The target is 2-amino-4-hydroxy-6-hydroxymethyldihydropteridine diphosphokinase from Gammaproteobacteria: MSLIPVYLGLGSNVERERHLHAGLDALAAFLHDLRCSPVFESEPVGIKSGPFFNLVVSARTDLPLAELSLRLKHIEADNGRYAPERKGLPLDIDVLFYGDLVGDFDGLVLPRARGE

The starting design is a 93-residue minibinder: MSILEFFAENIALLELIIEESGSEEAARRELRRAARLLRRFYGLDVDIEAAVDAILRLYRESGGRPFVDMDGEVKFYDSFEEARRAYEEYYGR

Computed backbone of the complex, before any changes:
Amino acid sequence: MSLIPVYLGLGSNVERERHLHAGLDALAAFLHDLRCSPVFESEPVGIKSGPFFNLVVSARTDLPLAELSLRLKHIEADNGRYAPERKGLPLDIDVLFYGDLVGDFDGLVLPRARGE
Amino acid sequence: MSILEFFAENIALLELIIEESGSEEAARRELRRAARLLRRFYGLDVDIEAAVDAILRLYRESGGRPFVDMDGEVKFYDSFEEARRAYEEYYGR
């Protein structure tokens, strides 16, 4: 019944605008009160990956954490995250905060500053 | 890890909270909530209101630039990459 506040981090380092827009559109279809930060470009530490566009969204959800996480994985998959021949990270979506949860929830540690 | 360091590692989250919450009161409420969770998670011995005040003050003084707290000396950077690199160099990461 009550909606749970969440913060999600989105990142992409290949076809970055397209994938971030696709991610935001998919999130807007089921999250309530979606708001997003400006896009922020970052260089990864070291030379092992290309530059990212990043943003953070706030929203409210009626989904349990497990269902939210499954939806996020589906959105990443729809954007080619797990394709064998992908060129980079087309779309990475991480849960940063889910309500007041603190701890390890089946490998998902909350709260977190960013994905990795 | 300090509460200031946490937000320095994700300036977009901080900017979203401060600039997009709709009011200073709403931003403070969200910062207090996040700070309490971080205090619990990292086992910190800090005053929540003091931490929120410090975050807001430094963010406003920075003009929204990322910053790093180096043992009580705060330095401002032109980009998140520079701040992250400086943090890693100073703390041996």

The site is a stretch of the target's beta strands, including Y7, F40, V56 and F97, bordered by loops around R35–P38, G99–V102 and P111–R114. The binder meets it mainly with helices 2 and 3, while helices 1 and 5 reach the edges. All structures and binding effects here come from computation, not from experiment. Each step mutates the best design so far, called the template, and is compared with it.

What do two tryptophans, E15W and F67W, do? E15, in helix 2, rests against target P38, while F67, in a binder strand, has no lasting contact with the target. The result is a far better predicted binder and becomes the template. W15 lies across target S37 and P38, W67 still makes no steady contact, and binder L16 leaves target S58. A broad ring against proline is a plausible source of the gain, though the two mutations are not tested separately.

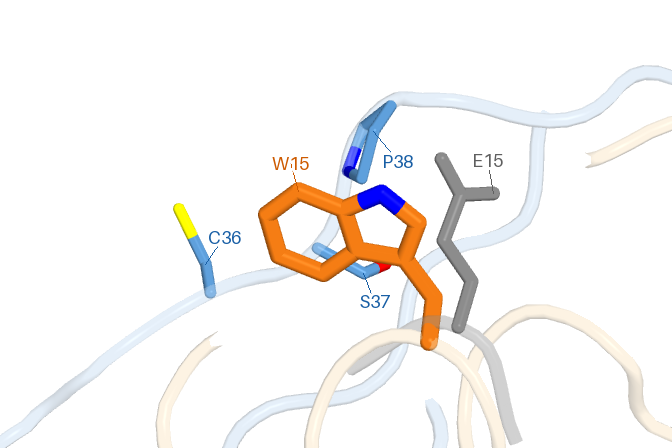
E15W beside target C36, S37 and P38, with the old side chain gray, the new one orange and target residues blue. Here and below, any dashes link polar atoms that lie close in one sampled model; the text goes by what most predictions agree on, which may be fewer bonds.

How does the template take E9R with L16K? E9, in helix 1, only grazes target A113 and R114, whereas L16, in helix 2, nestles among target Y7, R35–S37, V56 and V57. The pair scores far below the template, and the model cannot place the binder reliably. Burying a lysine charge among valines is a likely cost, and R9 may also repel target R114.

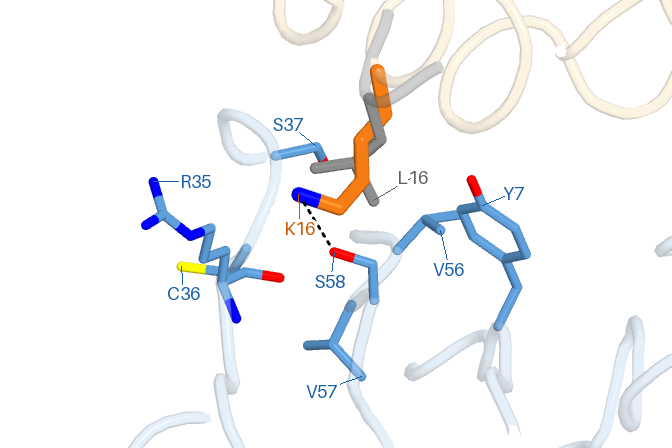
L16K with target Y7, R35–S37 and V56–S58.

What about I17S and F80E? Each old residue leans on a target ring: I17 in helix 2 on Y7, and F80 in helix 5 on F40. This step is predicted to destabilize the complex greatly, leaving no dependable binding position. Both mutations replace a greasy side chain with a polar one, so either could be responsible.

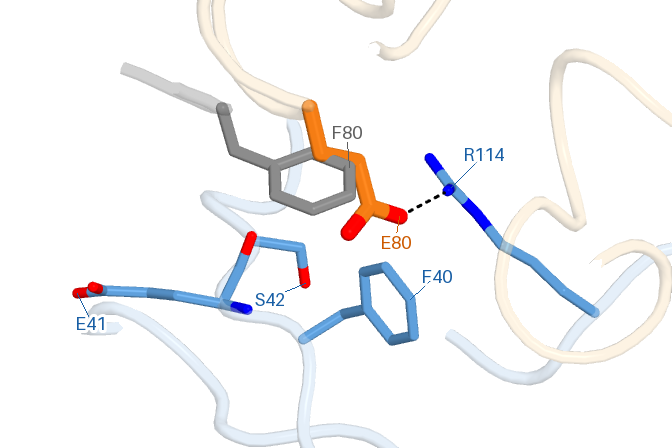
F80E near target F40, E41, S42 and R114.

What comes of pairing E20F with L38Q? E20, in helix 2, forms a salt bridge with target R35, and L38, in helix 3, touches target P111. The variant is a much poorer predicted binder, with an uncertain placement. Phenylalanine cannot keep the charge pair and glutamine is a more polar partner for proline, so both may contribute.

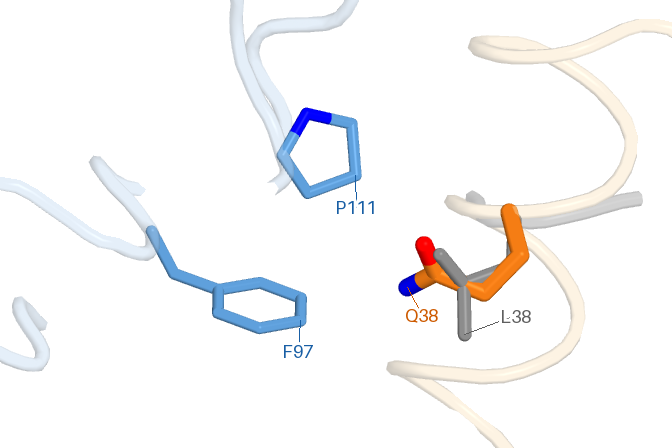
L38Q overlaid near target F97 and P111.

What happens when E30K reverses a charge in helix 3? E30 hydrogen-bonds to target Y7. The mutation is predicted to be very harmful. K30 hardly reaches the tyrosine, and binder R33 loses its hydrogen bond to the backbone of target G99. Binder E20 also trades its bridge with target R35 for hydrogen bonds to target Y7 and S58. Lysine cannot accept a hydrogen bond as glutamate can, which may unsettle this whole polar network.

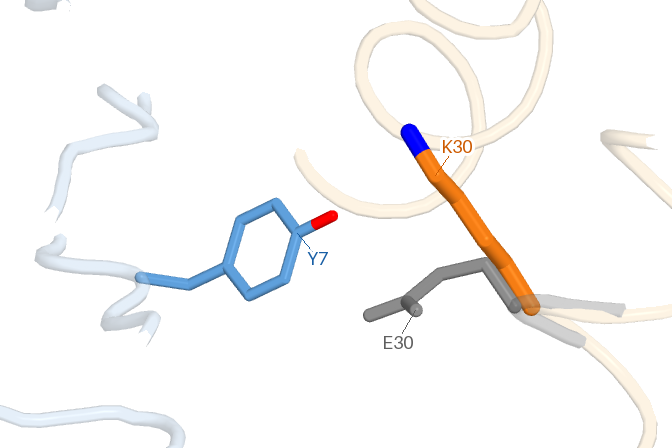
E30K next to target Y7.

How do N10Y and L37S fare? N10, in a binder loop, sits against target A113 and hydrogen-bonds to its backbone. L37, in helix 3, lies on target F97, D100 and V102. Together the mutations score far below the template, and no trustworthy arrangement emerges. Tyrosine may be too long for the backbone bond, and serine probably leaves a hydrophobic hollow unfilled.

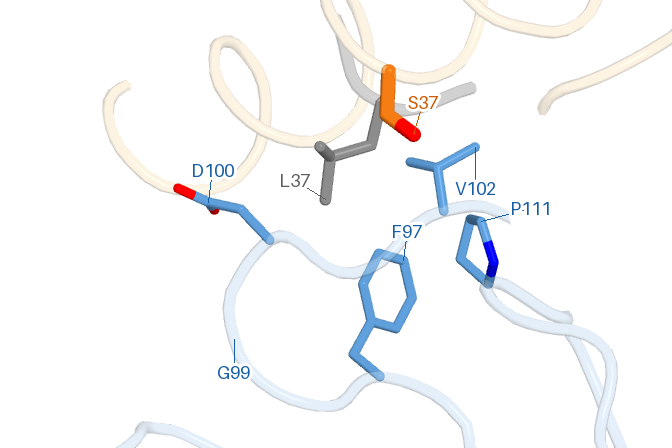
L37S overlaid near target F97, G99, D100, V102 and P111.

And E30R with R84K? E30 is the hydrogen-bond partner of target Y7, while R84, in helix 5, just brushes target E43. This is a far poorer predicted binder. R30 and K84 only skim target Y7 and E41, respectively, and binder R33 again lets go of target G99. The resemblance to E30K suggests that a positive side chain at position 30 is the main problem.

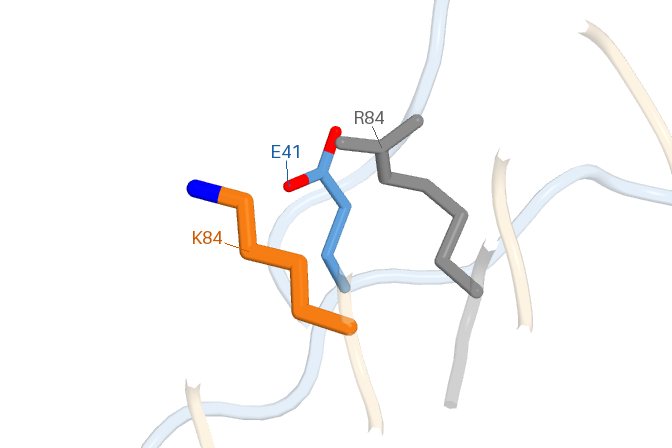
R84K near target E41.

What do F80I and R84N make of helix 5? F80 covers target F40, and R84 has only its faint contact with target E43. The step is predicted to be harmless, scoring about level with the template, which stays unchanged. The binder shifts, however. I80 now meets target E17, L20, H21, V39 and L55, N84 hydrogen-bonds to target E17, and binder V74 takes over on target F40. Binder N10 switches its backbone bond from target A113 to R114. The new contacts may simply offset those lost.

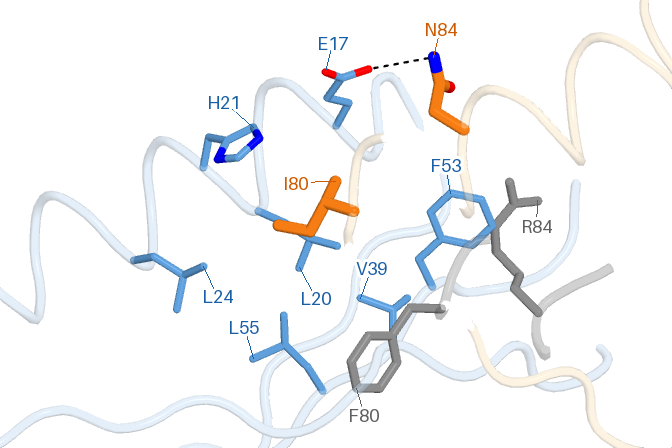
F80I and R84N with target E17, L20, H21, L24, V39, F53 and L55.

What is the effect of A12V? A12, in helix 2, tucks against target F40 and V56. This small addition is predicted to destabilize the complex severely. V12 keeps both partners, but binder N10 loses target A113 and binder I11 loses target F40, although binder F41 gains target L110. The space seems tight enough that a branched side chain pushes its neighbors out of place.

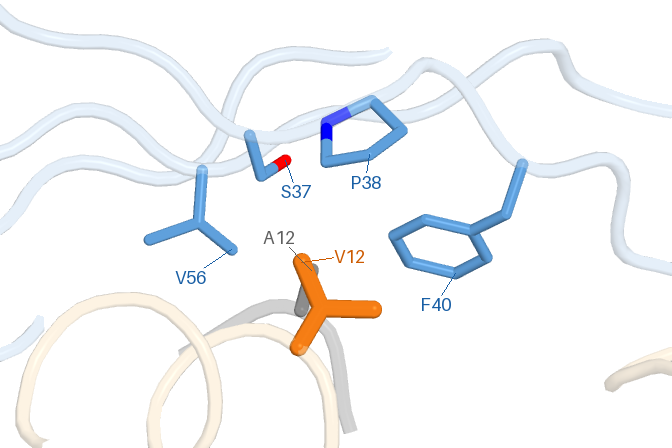
A12V among target S37, P38, F40 and V56.

How does L37F change things? L37 is the leucine against target F97, D100 and V102. The mutant scores far below the template, and its position on the target is uncertain. Phenylalanine is hydrophobic too, so the likely issue is shape: a larger, rigid ring may not fit where leucine does.

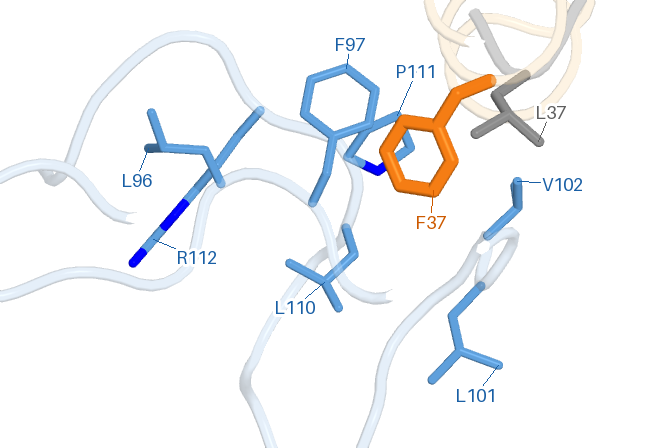
L37F overlaid among target L96, F97, L101, V102 and L110–R112.

What follows from L16S and R33Y? L16 fills the patch between target Y7, R35–S37, V56 and V57. R33, in helix 3, makes a salt bridge with target D100 and a hydrogen bond to the backbone of target G99. The combination is predicted to be very harmful, with no convincing complex. It presumably sacrifices both hydrophobic packing and a charge pair, in unknown proportions.

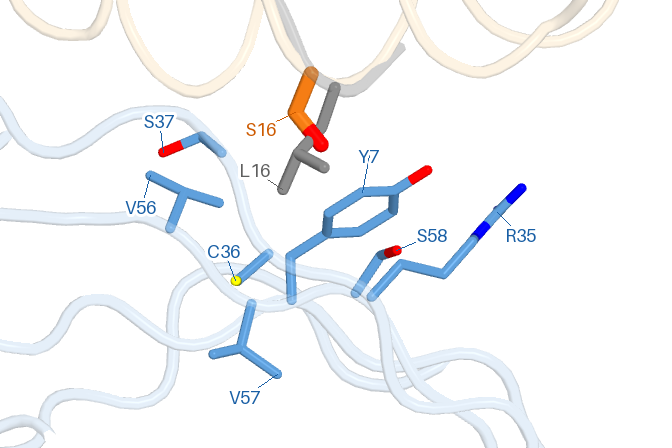
L16S with target Y7, R35–S37 and V56–S58.

How does helix 1 respond to F6M and E9L? F6 nests against target F97, R112 and A113, while E9 is at the fringe of target A113 and R114. The outcome is a much poorer predicted binder that sits differently. M6 only grazes target A113–G115, and L9 is similarly loose near target R114 and G115. Losing the ring against target F97 is a reasonable explanation, though L9 may share the blame.

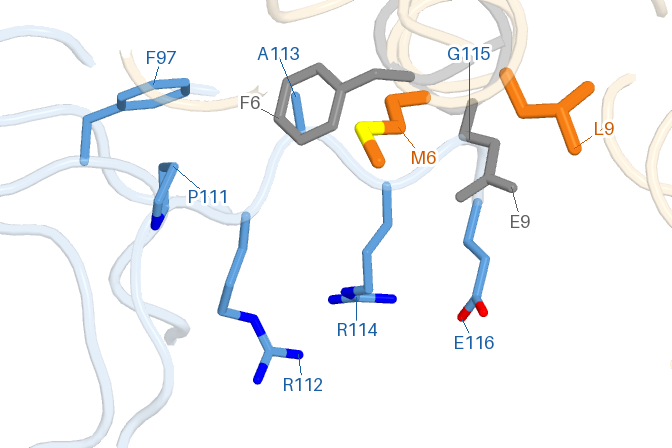
F6M and E9L with target F97 and P111–E116.

What does R33E do alone? R33 holds target D100 by charge and target G99 by a backbone hydrogen bond. The reversal is predicted to weaken the complex greatly. E33 finds no lasting partner and the binder moves, probably because glutamate repels the aspartate and cannot donate a hydrogen bond.

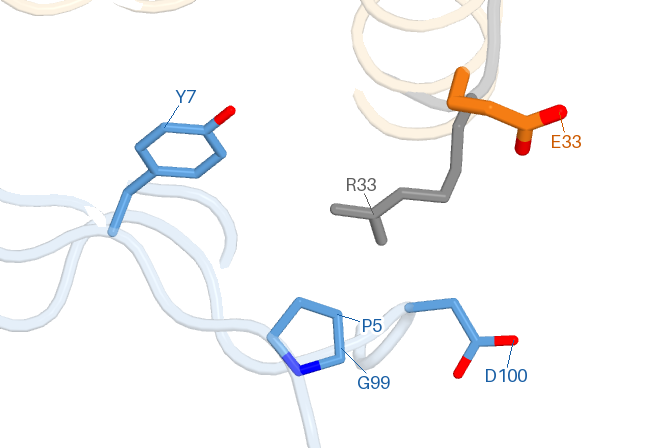
R33E near target P5, Y7, G99 and D100.

And the shorter acid, R33D? It replaces the same arginine, with its links to target G99 and D100. This too scores far below the template. D33 has no steady hold on the target, and binder L16 slips off target R35. The two acids together suggest that this spot needs a positive hydrogen-bond donor.

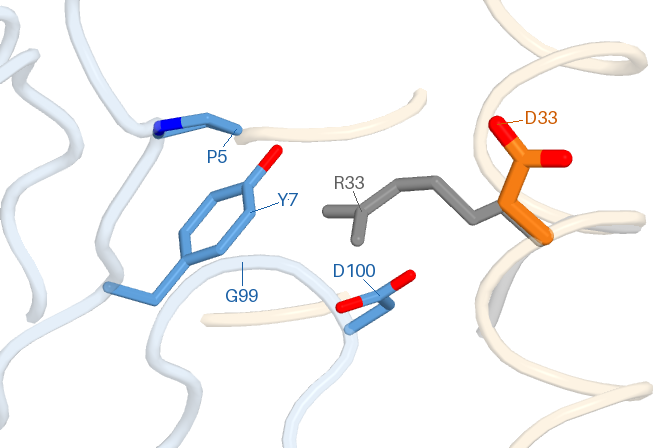
R33D near target P5, Y7, G99 and D100.

What about trimming one carbon with I17V? I17 leans on target Y7. The mutation is predicted to be very harmful. V17 still touches the tyrosine, so the contacts do not explain the loss. Looser packing or valine's lower preference for helices may play a part.

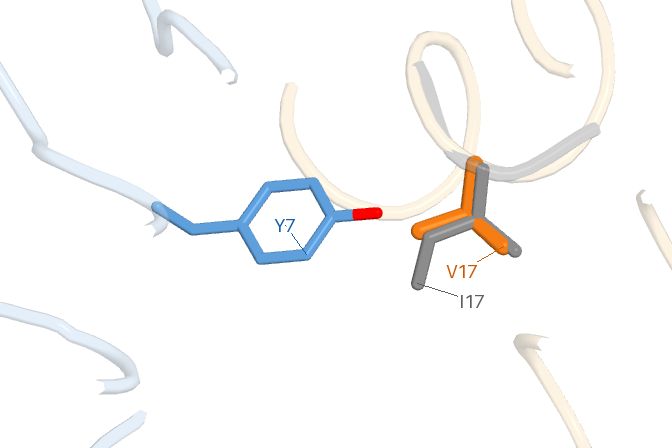
I17V beside target Y7.

What does A34M bring to helix 3? A34 touches target F97. The mutation is predicted to stabilize the complex, and this design becomes the template. M34 reaches both target Y7 and F97, while binder L13 gives up F97 and binder L16 gives up Y7. The flexible methionine probably fills the space between the rings better than alanine can.

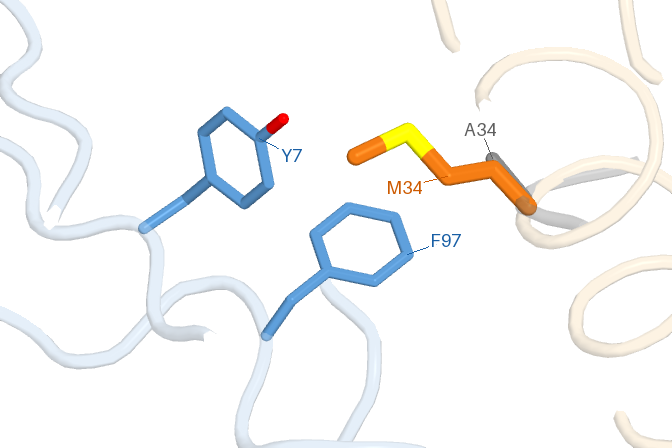
A34M with target Y7 and F97.

How do A12Y and L16F fare in helix 2? A12 touches target F40 and V56, and L16 now touches target R35–S37, V56 and V57. The pair is a far poorer predicted binder. Y12 keeps only target F40, and F16 gains target Y7 and S58 but leaves both valines. As with A12V, binder N10 loses its bond to target A113 and binder I11 leaves target F40, as does binder F80 here. Crowding is the likely cause, though the mutations' effects cannot be separated.

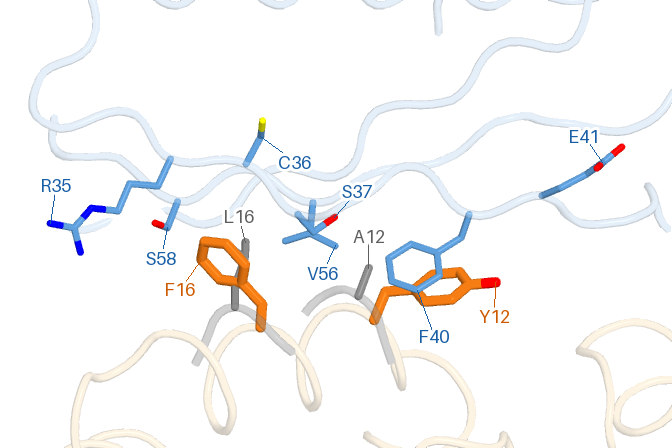
A12Y and L16F with target R35–S37, F40, E41, V56 and S58.

The best design overall carries E15W, F67W and A34M, and is a far better predicted binder than the start, with a confidently modelled interface: MSILEFFAENIALLWLIIEESGSEEAARRELRRMARLLRRFYGLDVDIEAAVDAILRLYRESGGRPWVDMDGEVKFYDSFEEARRAYEEYYGR

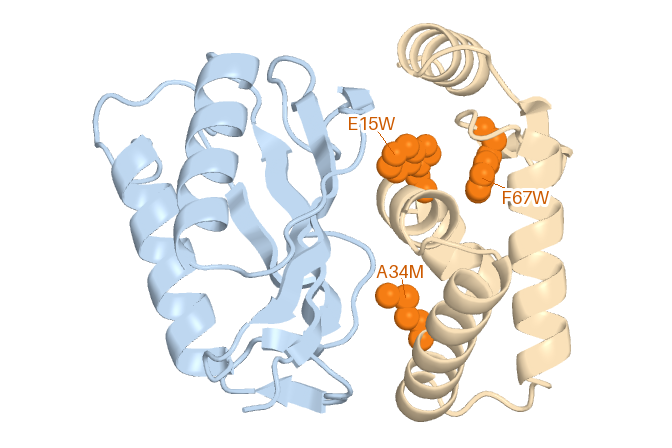
The final complex, with the target pale blue, the binder pale orange and the side chains that differ from the start as orange spheres.

For this target, the predictions favor a closely fitted hydrophobic core over target Y7, V56, F97 and V102. On the binder, that means a small alanine at 12, isoleucine at 17, a flexible methionine at 34 and leucine at 37. Binder L16, F6 and W15 also appear to suit their places, though that evidence comes from paired mutations.

Around the core, the predictions favor a hydrogen-bond acceptor at binder position 30 for target Y7, arginine at 33 for target G99 and D100, and probably asparagine at 10 for the nearby target backbone. Helix 5 seems more adaptable, tolerating F80I with R84N. The predictions argue against reversing the charge at 30 or 33, adding bulk at 12 or 37, shortening 17, and putting polar side chains into the hydrophobic contacts.